Biochemist: The target is the HPr-rel-A system PqqD family protein from Thiodictyon, and the binder is an 89-residue minibinder.
Target sequence: MLSSASNRPPLYEVCPADKLVWAHWEADSSLYHRGTGETHLLSPLPTEIVRTLERGPLTLTELAAVLAGVCETPDSADWQDKLGRILGDLMALEIVDRRDDED
Starting binder, the first parent sequence: GFNFFDEILAATLRKDGDKYWLEVTIEDEDPDEDDVDEIIDAALEAFRKAVEKFHGLDFSKLKKKGTKLFFEAYEEDGRVTYRVELLID

Here is the predicted structure of the unmutated complex.
């Protein structure tokens, strides 16, 4: 079928897997980005976001619903705003990309 | 562990020329100063391990600048970002 969803919500996805090198510690995770040469320490929620997206691209709404269950918190507007801000940070670090025109 | 109220949102080691910066962002509008100090020290310690693993650097040479390290805090809609300059010998 034709792409009739011209206003489809954007999909968020992890950058190519060969760019990221993980090291997991007891309480947190460290992430080396080969493309930027930067090393990141991710707290649990950003870590869960990236690991969830490693399973496949999701919209903000889909991601928020999944993580609300995991984190046992209401899937509220405040929750989605919080995740949107974290996604923005991860995009600025080039860990996550947003696809606006792809399914 | 995993904690909604005291989560460090992200921490990053950045290189800018010969300077290194540790940035720590916390999702907490008004964090306790003692908690912030602990979070920054924990992040720095985690970066010691990561730097050795990923870059092969002798982390014993990575130190906070001076005896009174400058902390910059940027408060923005329930988030606070702290920036700590680091020195490498």
């Amino acid at each position: 079928m034709l792409s009739s969803a011209s206003n489809r919500p954007p999909l968020y996805e992890v950058c190519p897997a060969d760019k990221l090198v993980w090291a997991h510690w007891e309480a947190d995770s460290s992430l080396y980005h080969r493309g930027t040469g930067e090393t990141h320490l991710l707290s649990p929620l950003p870590t869960e976001i990236v690991r969830t997206l490693e399973r496949g691209p999701l919209t903000l709404t889909e991601l928020a619903a999944v993580l609300a269950g995991v984190c046992e918190t209401p899937d509220s507007a405040d929750w989605q705003d919080k995740l949107g801000r974290i996604l923005g940070d991860l995009m600025a670090l080039e860990i996550v990309d947003r696809r606006d025109d792809e399914d | 562990g995993f904690n909604f109220f005291d989560e460090i949102l992200a921490a990053t080691l950045r290189k800018d020329g010969d300077k290194y910066w540790l940035e720590v962002t916390i999702e907490d509008e008004d964090p306790d100063e003692d908690d912030v100090d602990e979070i920054i020290d924990a992040a720095l310690e985690a970066f010691r391990k990561a730097v050795e693993k990923f870059h092969g650097l002798d982390f014993s040479k990575l130190k906070k600048k001076g005896t009174k390290l400058f902390f910059e805090a940027y408060e923005e809609d329930g988030r606070v970002t702290y920036r700590v300059e680091l020195l490498i010998d």
All the structures and outcomes we discuss are computed predictions; none has been measured. Trial 1 combines L9A in the binder's first strand, E27V in a loop, and A43N and F47V in its first helix. What happens?

Structural biologist: It ranks worse than the parent sequence, which stays as it is. In the parent, L9 rests against target I86, E27 forms a salt bridge with target R85, and F47 covers target T39, H40 and L41, while A43 only grazes L41. The variant has no reliable predicted pose, so its new contacts are unknown. Smaller hydrophobic side chains and a lost charge may contribute, but four substitutions together can't be separated.

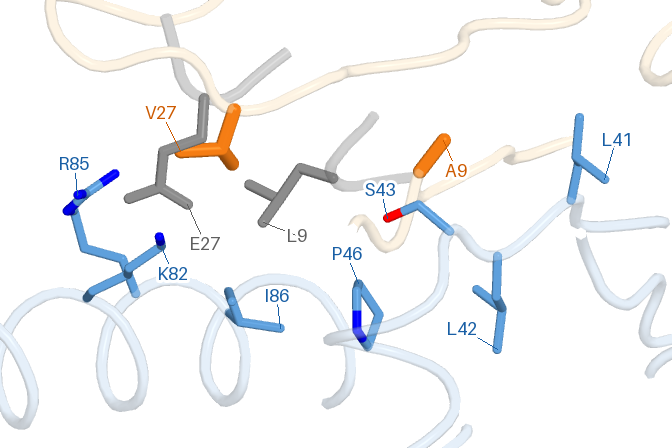
Binder substitutions L9A and E27V, laid onto the earlier design's pose, with the old side chains gray, the new ones orange and target residues including R85 and I86 blue. Dashes in these pictures mark polar contacts in a single prediction; the text counts only contacts that most of the models share.

Biochemist: Trial 2 starts from the same parent sequence, with L13T in the first strand and K49M and F54E in the first helix.

Structural biologist: A predicted loss, so nothing carries forward. F54 sits over target V21, A23, S30, Y32 and T39, K49 lies against target W25, and L13 pairs backbone to backbone with T39. Again the variant's pose can't be trusted. One plausible inference is that E54 brings a negative charge to a largely hydrophobic patch, though the other two substitutions may matter as well.

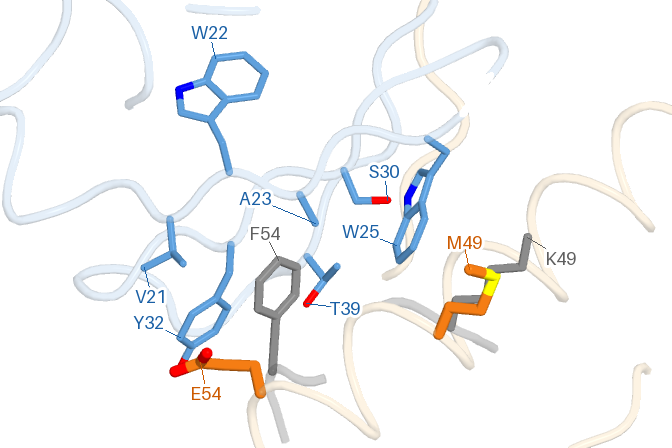
Binder substitutions F54E and K49M, laid onto the earlier design's pose, near target V21, A23, W25 and Y32.

Biochemist: Trial 3 tests F4M in a loop near the start of the chain, L9I and T12Q in the first strand, and A43V in the first helix.

Structural biologist: This set is predicted to bind worse, and the parent sequence is kept. T12 touches target E38 and H40 and hydrogen-bonds to H40. L9 meets I86, A43 hardly reaches L41, and F4 has no lasting contact. No dependable pose shows what replaces these contacts. Most of the changes are mild, and the contacts don't explain the loss.

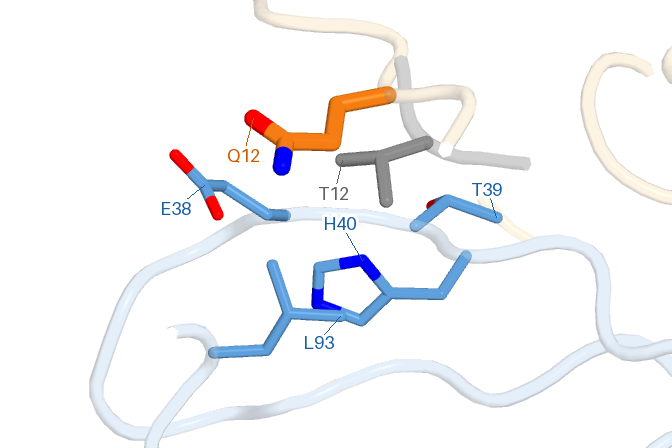
Binder substitution T12Q beside target E38, T39, H40 and L93.

Biochemist: Trial 4 is a single substitution, R14M, in the first strand.

Structural biologist: R14M ranks worse, so R14 remains in the parent sequence. That arginine lies along target E38 and forms a salt bridge with it. The predicted pose of the variant is too uncertain to read, but methionine has no charge to offer E38, which probably accounts for at least part of the loss. Here the result belongs to one residue.

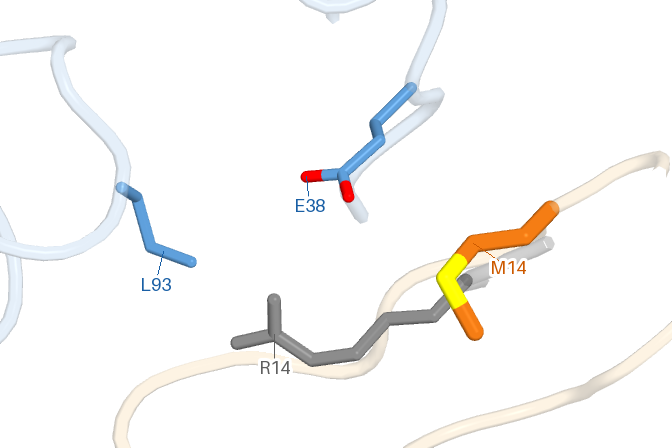
Binder substitution R14M beside target E38 and L93.

Biochemist: Trial 5 is also a single substitution: L13N, next to R14 in the strand.

Structural biologist: Another predicted loss, and L13 stays. Its listed contact is a backbone-to-backbone hydrogen bond with target T39, which doesn't depend directly on the side chain. With no trustworthy pose for N13, the contacts leave the result unexplained. We can say only that asparagine is disfavored here in the predictions.

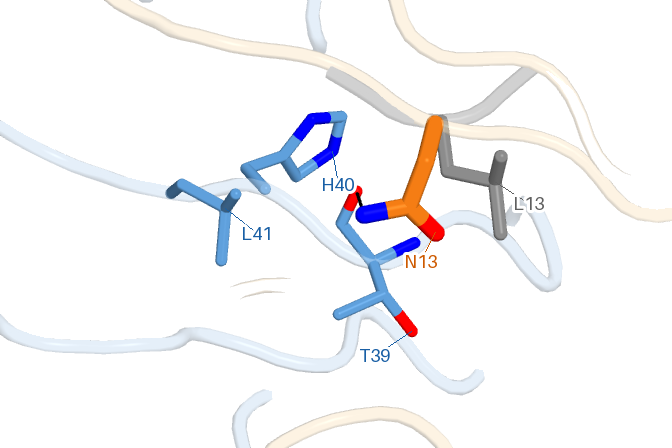
Binder substitution L13N near target T39, H40 and L41.

Biochemist: Trial 6 joins R14K in the strand with A46Q, F47R and F54M in the first helix.

Structural biologist: It's predicted to bind worse than the parent sequence, which is unchanged. R14 pairs with target E38, A46 touches L41, F47 covers T39, H40 and L41, and F54 spans V21 to T39 across the sheet. The variant's contacts can't be read with confidence. R14K keeps the positive charge, whereas F47R places a new one beside L41, a possible cost. The trial doesn't isolate it.

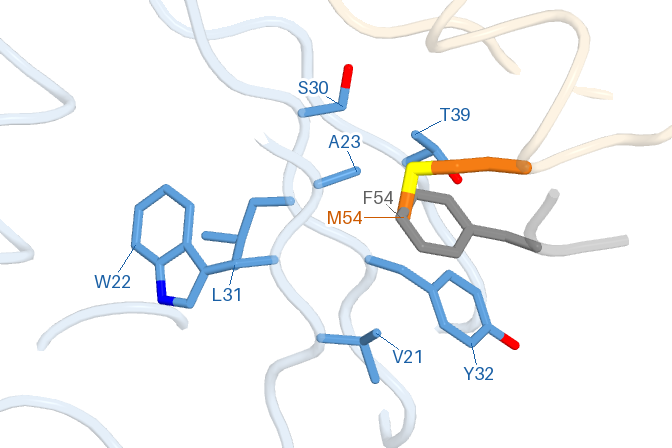
Binder substitution F54M near target V21, A23, L31, Y32 and T39.

Biochemist: Trial 7 changes E7I in a loop, A10I and A11V in the first strand, and E27R in a loop.

Structural biologist: This combination ranks better, and all four substitutions enter the parent sequence. A10 only skims target L41, whereas I10 reaches L42 and P46. V11 keeps A11's backbone pairing and side-chain contact with L41. E27's salt bridge with R85 gives way to R27, which bridges to target D89 and hydrogen-bonds to the backbone of R85, despite the like charge nearby. I7 barely meets S43. Added hydrophobic contact at position 10 is a likely help, but the gain belongs to the group.

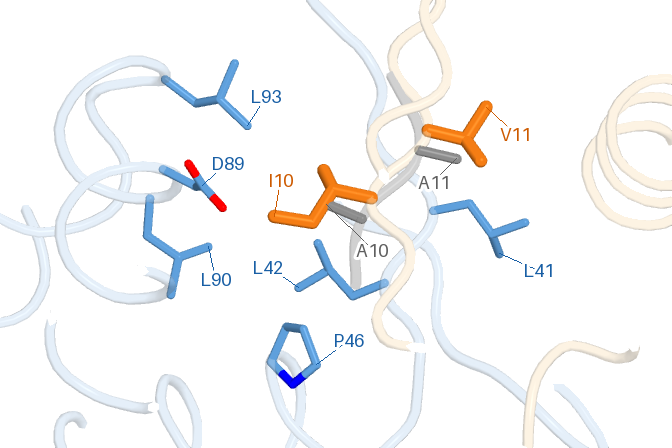
Binder substitutions A10I and A11V near target L41, L42, P46 and L93.

Biochemist: Trial 8 takes that new parent sequence and makes one substitution in the first helix, K49E.

Structural biologist: A predicted gain, so E49 is carried forward. Curiously, K49 rests on target W25 and E49 has no lasting contact. Elsewhere, the backbone of I7 gains a hydrogen bond to S43, while F54 loses contact with A23 and T39, and I8 with K82. On balance, the contacts don't explain why glutamate is preferred.

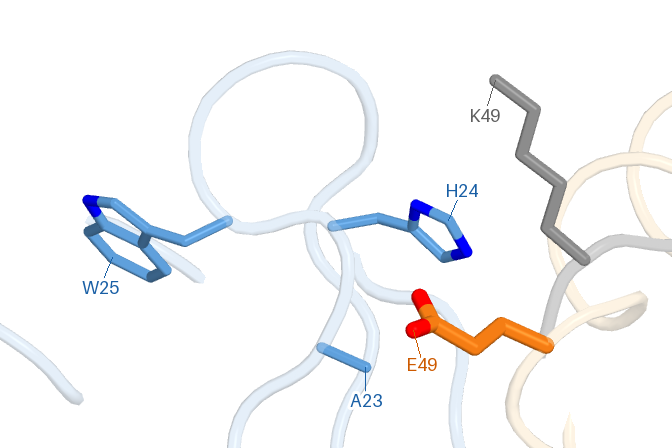
Binder substitution K49E near target A23, H24 and W25.

Biochemist: Trial 9 puts R79S into a loop late in the chain.

Structural biologist: Alone, R79S ranks worse, and R79 is retained. The arginine forms a salt bridge with target D89; in this model S79 makes no steady contact. Losing the charge pairing is the simplest inference. Small shifts elsewhere, such as F54 regaining A23, don't offset it in the prediction.

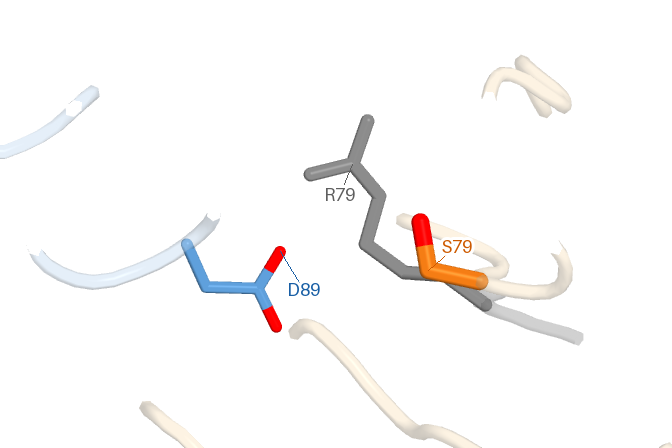
Binder substitution R79S beside target D89.

Biochemist: Trial 10 brings in larger rings with F5Y in a loop and A43W and F54W in the first helix, plus D77Q in a loop.

Structural biologist: The set is predicted to bind worse, so the parent sequence stands. W43 now touches target D28, L41 and S43, and W54 covers more of the sheet than F54 did, from V21 to T39. Yet Y5 loses F5's contact with P44, V11 loses its side-chain contact with L41, and F47 loses T39. Q77 still touches R85. Perhaps the added bulk disturbs its neighbors; the trial can't say which substitution is responsible.

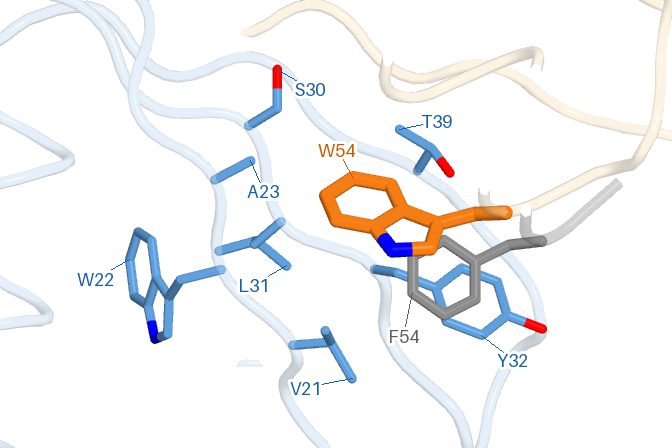
Binder substitution F54W near target V21, W22, A23, Y32 and T39.

Biochemist: Trial 11 reverts one strand residue, V11A.

Structural biologist: There's essentially no predicted change, and V11 is kept. Both residues pair with target L41 through the backbone and touch its side chain. Alanine seems to suffice, so V11 probably wasn't vital to the earlier group gain.

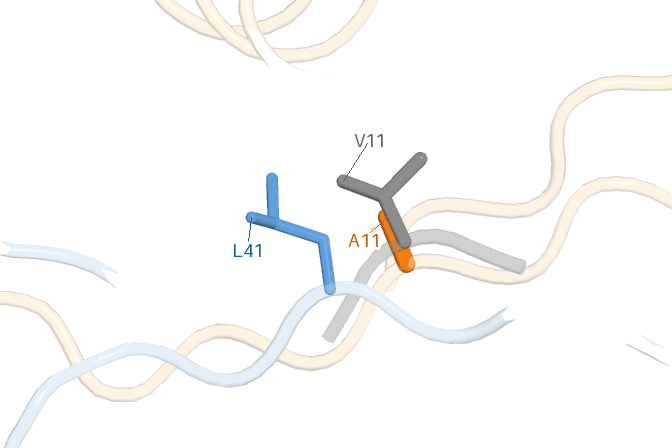
Binder substitution V11A beside target L41.

Biochemist: Trial 12 is a single helix substitution, F47M.

Structural biologist: F47M ranks better and joins the parent sequence. M47 meets the same target residues as F47: T39, H40 and L41. Methionine remains hydrophobic but is more flexible than phenylalanine, which may suit this spot, although the contact list scarcely distinguishes them.

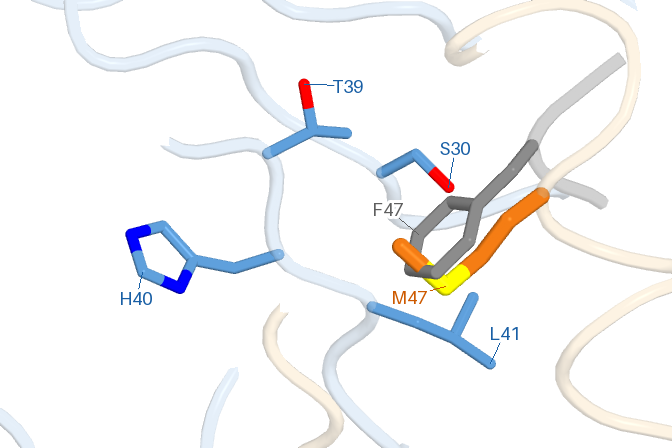
Binder substitution F47M near target S30, T39, H40 and L41.

Biochemist: Trial 13 tests F4W in the loop near the chain's start.

Structural biologist: The prediction is about level with the parent sequence, which keeps F4. That phenylalanine has no steady target contact, and W4 only brushes target D28, S43 and P44. Such slight contact fits the flat result.

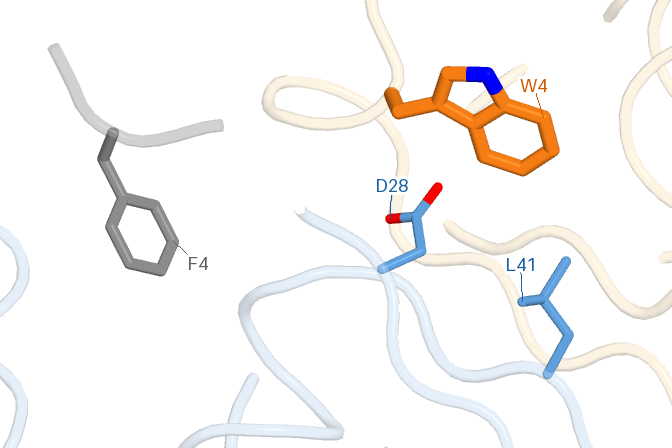
Binder substitution F4W, with the old binder laid onto the new pose, near target D28 and L41.

Biochemist: Trial 14 combines A46S and M47Y in the first helix with D77N in a loop.

Structural biologist: It ranks far worse, and none of it is kept. S46 still touches target L41, and Y47 even adds side-chain hydrogen bonds to the backbone of T39 and L41. Against that, R14 loses some contact with E38, and D77's backbone hydrogen bond to R85 becomes a glancing touch by N77. These changes don't account for so large a loss, and the trial doesn't divide it among the substitutions.

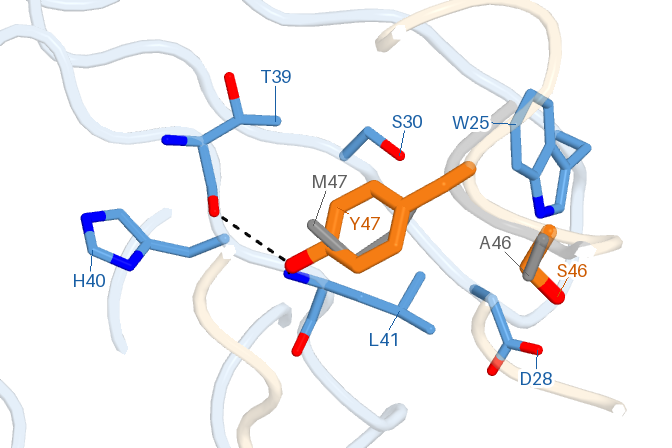
Binder substitutions M47Y and A46S near target W25, T39, H40 and L41.

Biochemist: Trial 15 has L13F in the first strand, I26M in the second strand, and R79S again.

Structural biologist: Together they give a predicted gain, and all three enter the parent sequence. F13 keeps the backbone pairing with target T39, M26 touches nothing on the target, and S79 now hydrogen-bonds to D89. L9 gains P46 and I86, while I8 loses P46 and K82. R79S alone ranked worse against an earlier parent sequence, so its effect appears to depend on context. The trial doesn't show which partner helps.

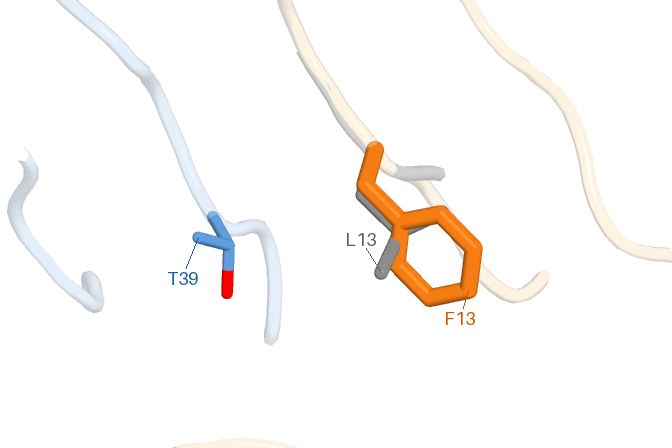
Binder substitution L13F beside target T39.

Biochemist: Trial 16 alters I10S and T12R in the first strand and M47Y in the first helix.

Structural biologist: This is a large predicted loss, so the parent sequence remains. I10's contacts with target L42 and L93 are replaced by an S10 hydrogen bond to H40. R12 gains a salt bridge with E38 but gives up T12's contacts with H40, and Y47 loses L41. The whole pose shifts, and L9 loses its backbone hydrogen bonds to S43. Swapping hydrophobic I10 for a small polar residue is a plausible contributor, though not an isolated one.

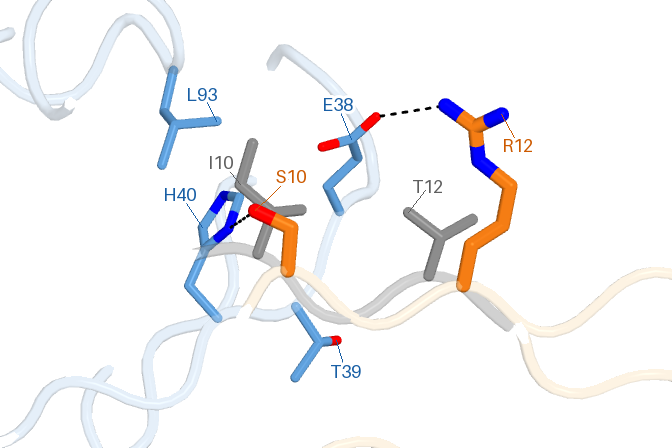
Binder substitutions I10S and T12R, with the old binder laid onto the new pose, near target E38, H40 and L93.

Biochemist: Which design is the overall best, and what does it teach about this target?

Structural biologist: It's the parent sequence from trial 15, predicted to bind far better than the starting design.
Best design: GFNFFDIILIVTFRKDGDKYWLEVTMRDEDPDEDDVDEIIDAALEAMREAVEKFHGLDFSKLKKKGTKLFFEAYEEDGSVTYRVELLID

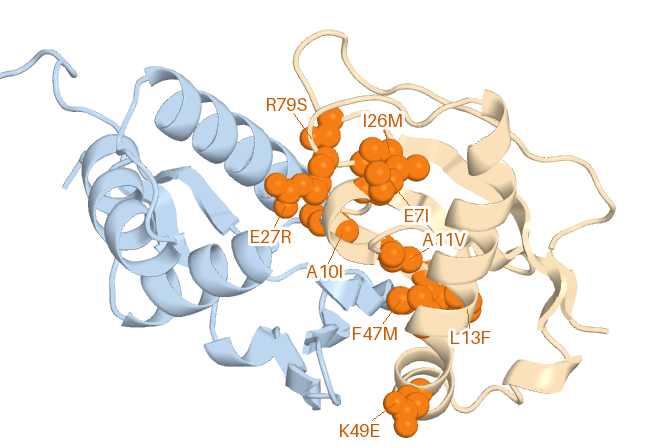
The whole final complex, with the target pale blue, the binder pale orange, and side chains that differ from the start shown as orange spheres.

Biochemist: So what should a binder offer this target?

Structural biologist: The predictions favor a first strand that pairs with the target's edge at S43, L41 and T39. Within it, they favor R14 facing E38, a hydrophobic residue at 10 against L42 and L93, and T12 by H40, though the evidence at 10 and 12 comes from grouped substitutions. Position 11 accepts valine or alanine. At 13, asparagine is disfavored, while phenylalanine is promising but untested alone.

On the helix, M47 is favored over F47 beside T39 and L41; valine, arginine and tyrosine appear only in losing groups. F54 is best left over V21, A23, Y32 and T39, since glutamate, methionine and tryptophan all came in losing sets. E49 is favored over K49 for reasons the contacts don't reveal.

In the loops, R27 arrived with a winning group, but its salt bridge to D89 is absent from the final model, so its role is uncertain. S79 is favored only alongside its later partners.

The things to avoid are losing R14's charge and, more tentatively, putting charged or small polar residues where the binder meets hydrophobic target surface. Nor should extra contacts be taken as proof of improvement: trials 10 and 14 gained some and still ranked worse.